The binder covered a surface of a Pseudomonadota polyketide cyclase where a helix runs beside several proline-containing loops, forming a nonpolar patch with charged residues at its rim. The binder was an 89-residue minibinder that lay against this patch with its first and third helices.

Target sequence: MPEVSVTTEFKAPAATVWAAVGDFCGIGKWLPGIQRVEAENEGKRRRVVLPDGKAVVEDEVSRDEAAMSLSYRVVEGPMPFTGYVSTISVRPEASGCSVHWVGKFTPIGPEEKVARLVKGIYGSAMAGLKNYLGES

Starting binder: MKDIEVDESEFAGLVARLIIAFIFYFAKSPGIDEKSEKAVAKKLKNLYREIINNPKLSEKQKKELEELLDDIIDIFEDYMEYKRRKRRQ

Every structure and binding verdict here came from computation, not from experiment. Each mutant was compared with the template, meaning the best design up to that point, initially the starting binder. All replacements were in the binder.

## Lys28Arg and Asp71Phe

Lys28, in helix 1, only grazed the target's Asp52. Asp71, in helix 3, lay against the target's Lys113 and formed a salt bridge with Arg116. The calculation strongly disfavored the mutant and could not place it reliably. Trading an acid for an aromatic ring beside two positive charges was a plausible cause, though Arg28 may have contributed.

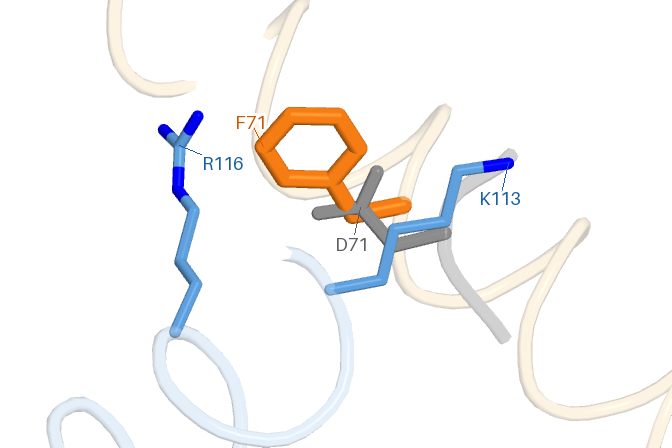
Asp71Phe beside Lys113 and Arg116, with the old side chain gray, the new one orange and target residues blue. In every panel, a dashed line is a polar contact in that particular model; a bond that most other predictions lack is treated as absent in the text.

## Ala16Arg

Ala16, in helix 1, brushed the target's Pro32 and Ser124. With arginine there, predicted binding was about the same. Arg16 met Leu31 and Pro32 and hydrogen-bonded to Ser124 and the Pro32 backbone, while the binder's Ile19 lost touch with Gly120. The cost of immobilizing a flexible side chain may have offset the new bonds.

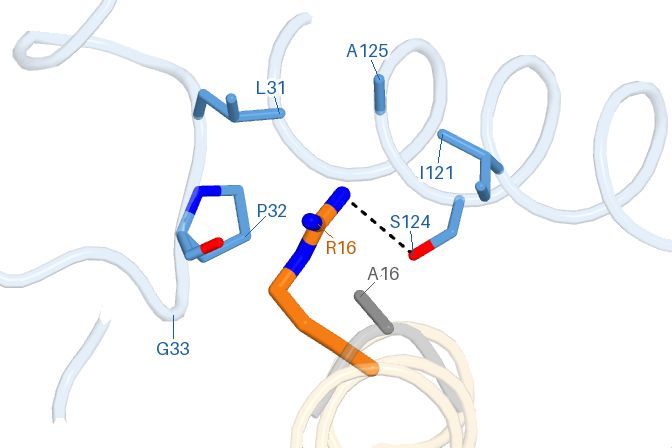
Ala16Arg near the target's Leu31, Pro32 and Ser124.

## Phe24Tyr and Ala27Pro

In helix 1, Phe24 rested on the target's Asp52 and Ala27 on Pro78. The modelled interface held level. Both new residues kept those partners. Elsewhere, the binder's Ser9 gained a hydrogen bond to Asn131 and Val15 reached Ser124, while Ile19 left Gly120. Proline was perhaps tolerated because this position lies near the helix's end.

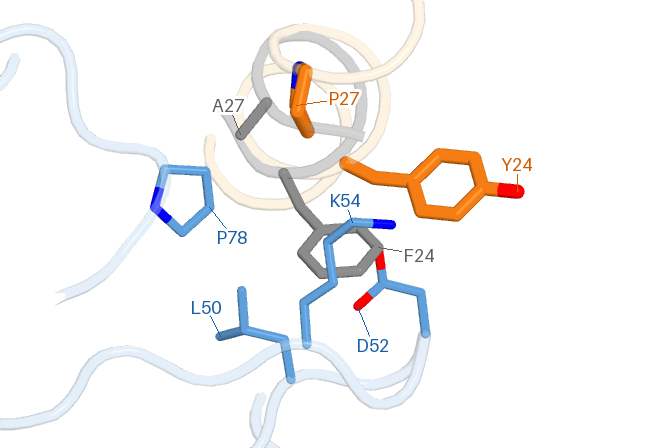
Phe24Tyr and Ala27Pro with the target's Asp52 and Pro78.

## Arg49Asn and Ile52Val

Both residues belonged to helix 2 and made no lasting contact with the target. The calculation was indifferent to the pair. The new side chains also stayed clear of the interface, which probably explained why.

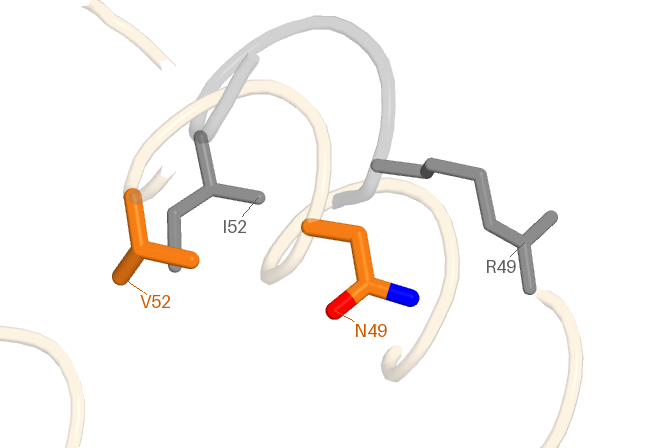
Arg49Asn and Ile52Val, with no target residue close enough to be drawn.

## Ile75Phe

Ile75, in helix 3, nestled among the target's Pro80, Lys113, Val114 and Leu117. This mutant was predicted to bind worse, and its position on the target became uncertain. A rigid ring was probably too bulky for a space that isoleucine already filled.

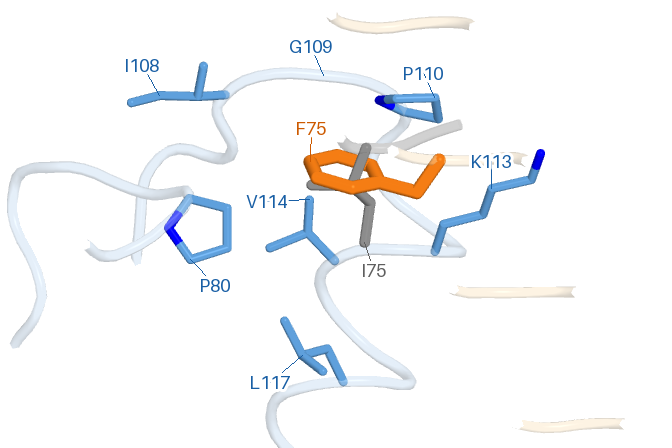
Ile75Phe amid the target's Pro80, Lys113, Val114 and Leu117.

## Ile23Tyr

Ile23, in helix 1, leaned on the target's Met79. Tyrosine left the modelled interaction essentially unchanged. Its ring extended to Pro78 and Pro80 as well, so touching more of the loop was not enough in itself.

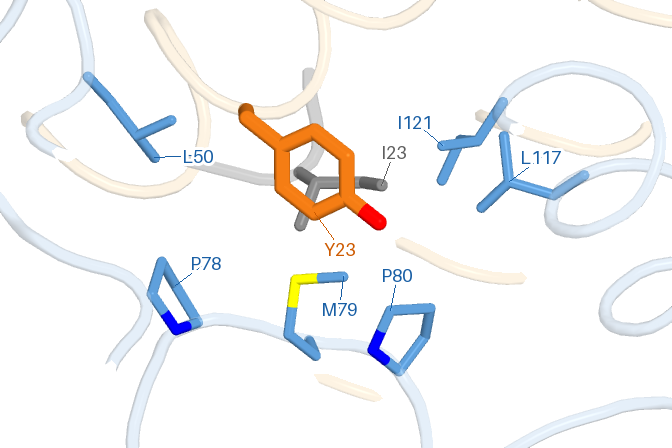
Ile23Tyr next to the target's Pro78, Met79 and Pro80.

## Ile20Val

Ile20, in helix 1, sat against the target's Gly33. Shortening it made little difference to predicted binding. Valine touched both Gly33 and Pro51, suggesting that either branched nonpolar residue could serve here.

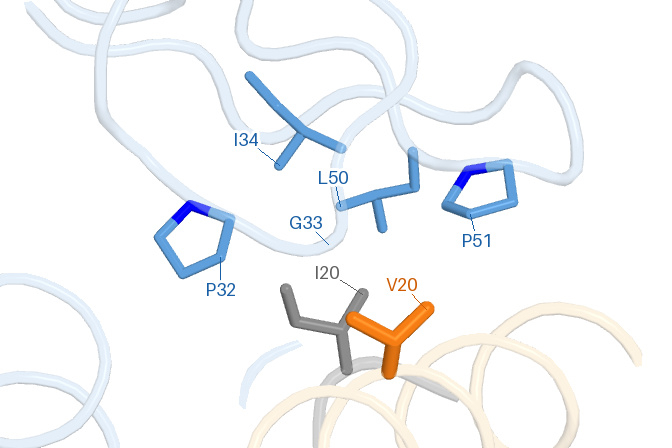
Ile20Val near the target's Gly33 and Pro51.

## Phe26Met

Phe26, in helix 1, had no persistent partner on the target. With methionine, the modelled interface improved greatly, and this mutant became the template. Met26 settled against the target's Pro78, Met79 and Pro80. Its flexible, unbranched chain could probably follow the contour of this nonpolar loop as the stiff ring could not.

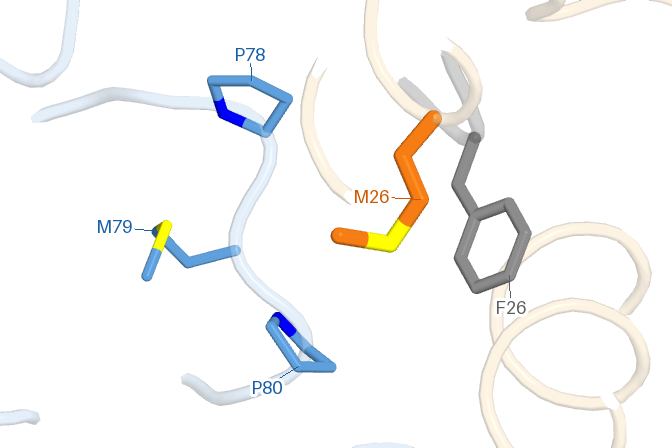
Phe26Met beside the target's Pro78, Met79 and Pro80.

## Ala16Gly and Asp78Glu

In the new template, Ala16 touched the target's Pro32, and Asp78, in helix 3, lay on Gly109 and Pro110. The mutant was predicted to bind about as well. Gly16 only skimmed Ser124, and Glu78 kept Gly109 alone. The binder's Ala12 also lost its backbone hydrogen bond to Ser124, and Ile20 its contact with Pro51, so these interactions appeared dispensable in this setting.

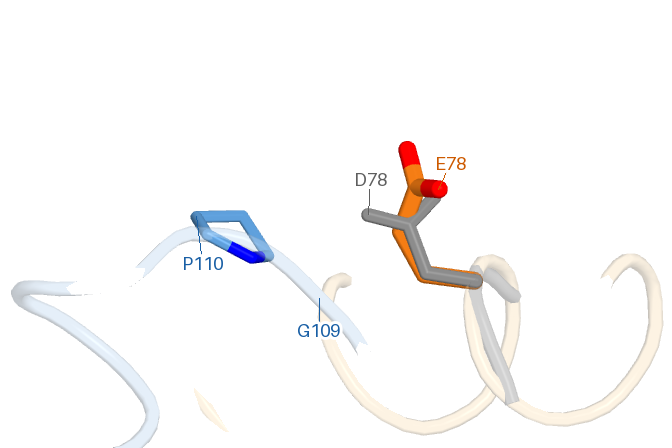
Asp78Glu near the target's Gly109 and Pro110.

## Lys28Asn and Glu67Arg

Neither Lys28, in helix 1, nor Glu67, in helix 3, engaged the target consistently in the template. The modelled interaction got stronger, and both replacements joined Met26 in the next template.

Asn28 hydrogen-bonded to the target's Asp52 and Lys54, as suits an amide that can both donate and accept. Arg67 lay against Arg116 despite their like charges, and the binder's Ala27 lost its packing against Lys54. The hydrogen bonds seemed the likelier source of the gain, but the replacements were not tested separately.

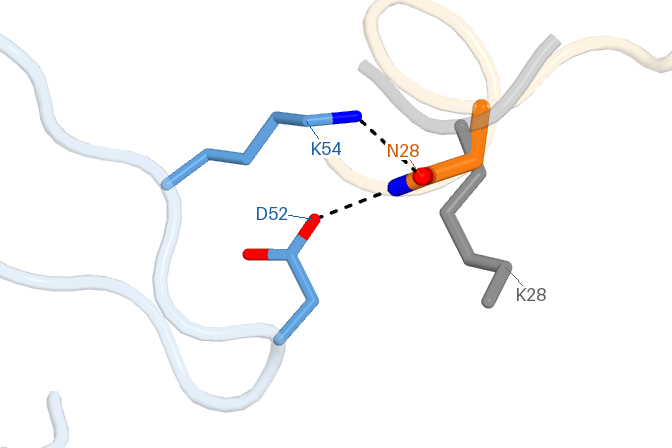
Lys28Asn beside the target's Asp52 and Lys54.

## Ser9Arg and Leu47Phe

Ser9, early in helix 1, made glancing contact with the target's Asn131, whereas Leu47, in helix 2, had no stable target contact. The calculation disfavored this mutant. Arg9 reached Ser136 instead, and Phe47 remained off the interface. These contacts offered no clear explanation.

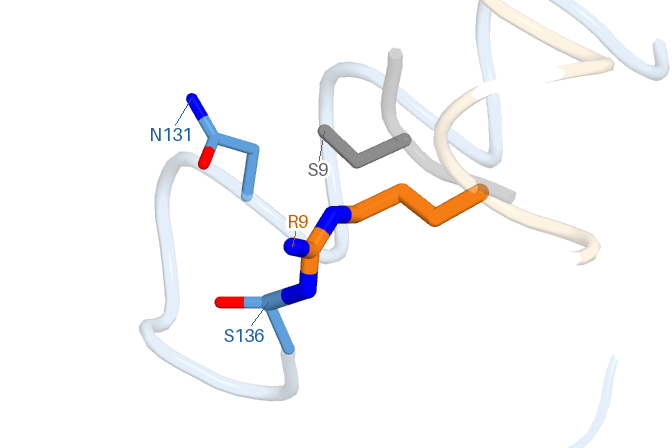
Ser9Arg with the target's Asn131 and Ser136.

## Ala12Leu and Asp71Glu

Ala12, in helix 1, made a backbone hydrogen bond to the target's Ser124, while Asp71 touched Lys113 and paired with Arg116. The modelled interface deteriorated sharply.

Glu71 preserved the aspartate's contacts, but Leu12 rested on Ala127 without the hydrogen bond. The binder's Phe22 and Met26 both came off Pro80, and Arg67 off Arg116. Since that hydrogen bond had been lost harmlessly before, a likelier cause was that one or both larger side chains shifted the binder.

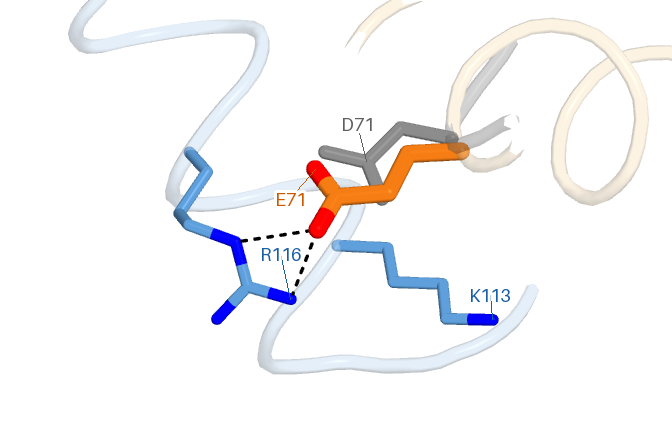
Asp71Glu beside the target's Lys113 and Arg116.

## Met26Val and Tyr79Ala

Met26 covered the target's loop from Pro78 to Pro80, and Tyr79, in helix 3, rested on Ile108. The mutant was predicted to bind far worse, with no dependable placement on the target. Both replacements shortened nonpolar contact residues, probably weakening the hold of each helix, but their shares could not be separated.

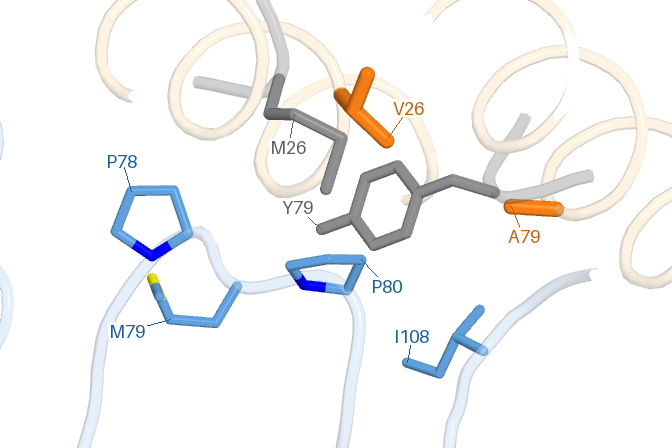
Met26Val and Tyr79Ala with the target's Pro78, Met79, Pro80 and Ile108.

## Ser9Ala and Arg67Tyr

Ser9 scarcely reached the target's Asn131, and Arg67 lay along Arg116. The modelled interaction got weaker. Ala9 settled on Asn131 and the binder's Ile23 gained Pro78, but Tyr67 found no regular partner, and Ala27 lost a backbone hydrogen bond to Lys54. The losses may have outweighed the gains, though neither replacement could be singled out.

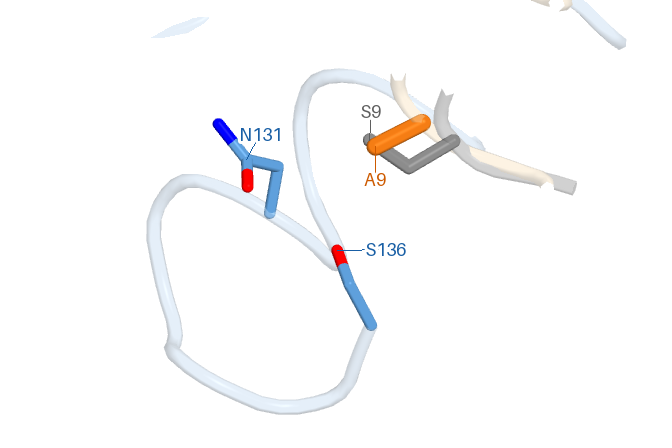
Ser9Ala near the target's Asn131 and Ser136.

## Ile23Tyr and Asp71Val

Ile23 contacted the target's Met79, while Asp71 engaged Lys113 and Arg116. This combination was heavily disfavored by the calculation.

Tyr23 touched Leu50, Pro78 and Met79, and Val71 still met Arg116 but could form no salt bridge. The binder's Ile19 and Phe22 lost Leu117, and Met26 lost Pro80. Ile23Tyr alone had been neutral, which cast suspicion on removing the acid, although tyrosine might also have crowded the since-added Met26.

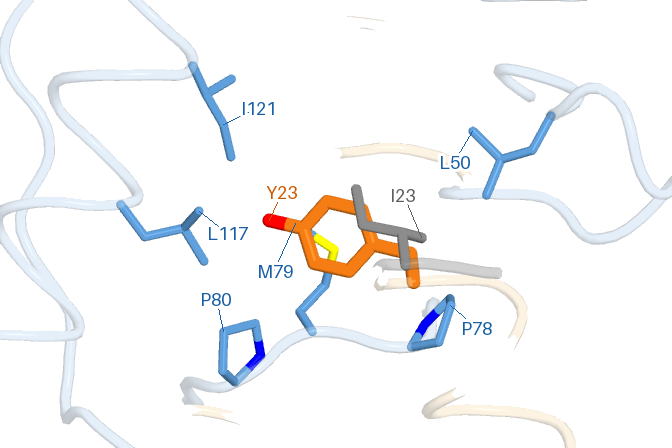
Ile23Tyr among the target's Leu50, Pro78 and Met79.

## Arg67Val

Arg67 lay against the target's Arg116, bringing two positive charges close together. With valine, predicted binding stayed much the same, so the template kept arginine. Val67 still touched Arg116. A positive charge was apparently unnecessary here, consistent with Asn28 having supplied much of the earlier gain.

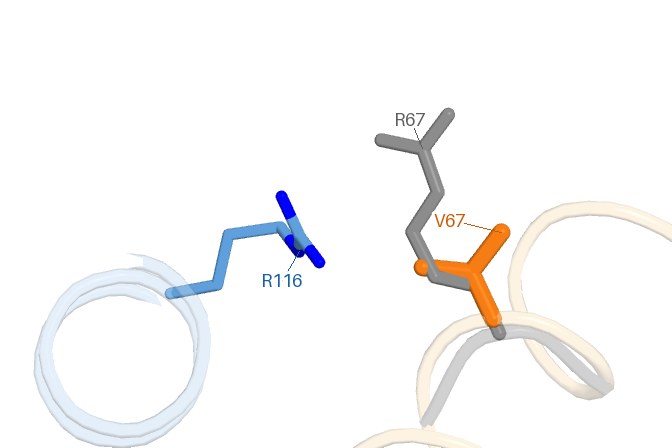
Arg67Val beside the target's Arg116.

## Ile20Pro and Ala27Val

Ile20 touched the target's Gly33 and Pro51. Ala27 rested on Pro78 and hydrogen-bonded to Lys54 through its backbone. The modelled interface deteriorated markedly.

Pro20 kept only Pro51, and Val27 touched Pro78 and Lys54 without the hydrogen bond. New contacts from the binder's Val15 to Ser124 and Ile72 to Leu117 did not compensate. Proline lacks a backbone amide hydrogen and may have distorted the middle of helix 1, though valine could also have contributed.

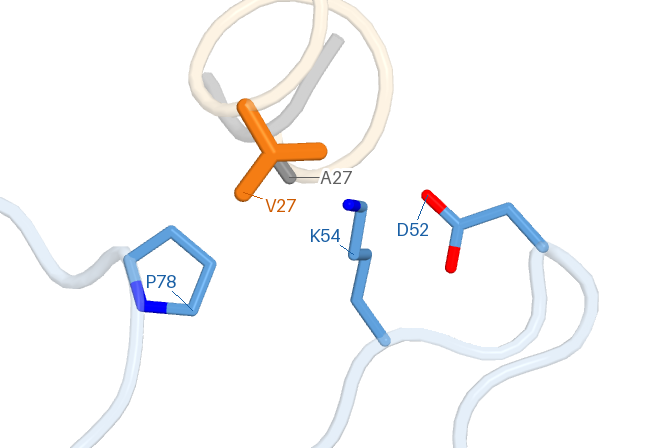
Ala27Val near the target's Asp52, Lys54 and Pro78.

## The resulting design

The best design carried Phe26Met, Lys28Asn and Glu67Arg. It was predicted to bind far better than the starting binder, and its interface was modelled with confidence.

Final binder: MKDIEVDESEFAGLVARLIIAFIFYMANSPGIDEKSEKAVAKKLKNLYREIINNPKLSEKQKKELERLLDDIIDIFEDYMEYKRRKRRQ

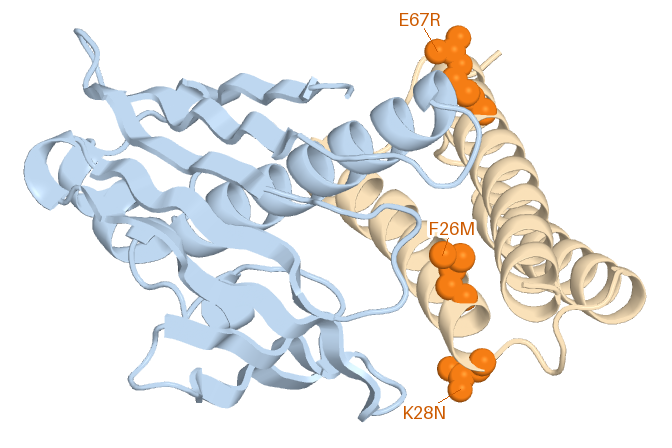
The final complex, with the target pale blue, the binder pale orange and side chains that differ from the start as orange spheres.

## What the predictions favored

The predictions favored a closely fitted nonpolar center. The clearest preference was for flexible methionine at binder position 26, against the target's Pro78, Met79 and Pro80. Isoleucine was preferred to phenylalanine at 75, beside Val114 and Leu117. The binder's Ile19, Ile20, Phe22 and Ile23 completed this center, and Tyr79 and Tyr82 covered the target's Ile108.

At the rim, the favored design matched polar partners: Asn28 with the target's Asp52 and Lys54, Asp71 with Arg116, and Asp74 with Lys113. Every mutant that replaced Asp71 was predicted to bind far worse, even with glutamate, though each carried a second replacement. Positions 16 and 78 were more forgiving, and 67 accepted arginine or valine.

The calculations argued against extra bulk at 75 and, less directly because the replacements came in pairs, against a large residue at 12, proline at 20, and shortening 26 and 79 together.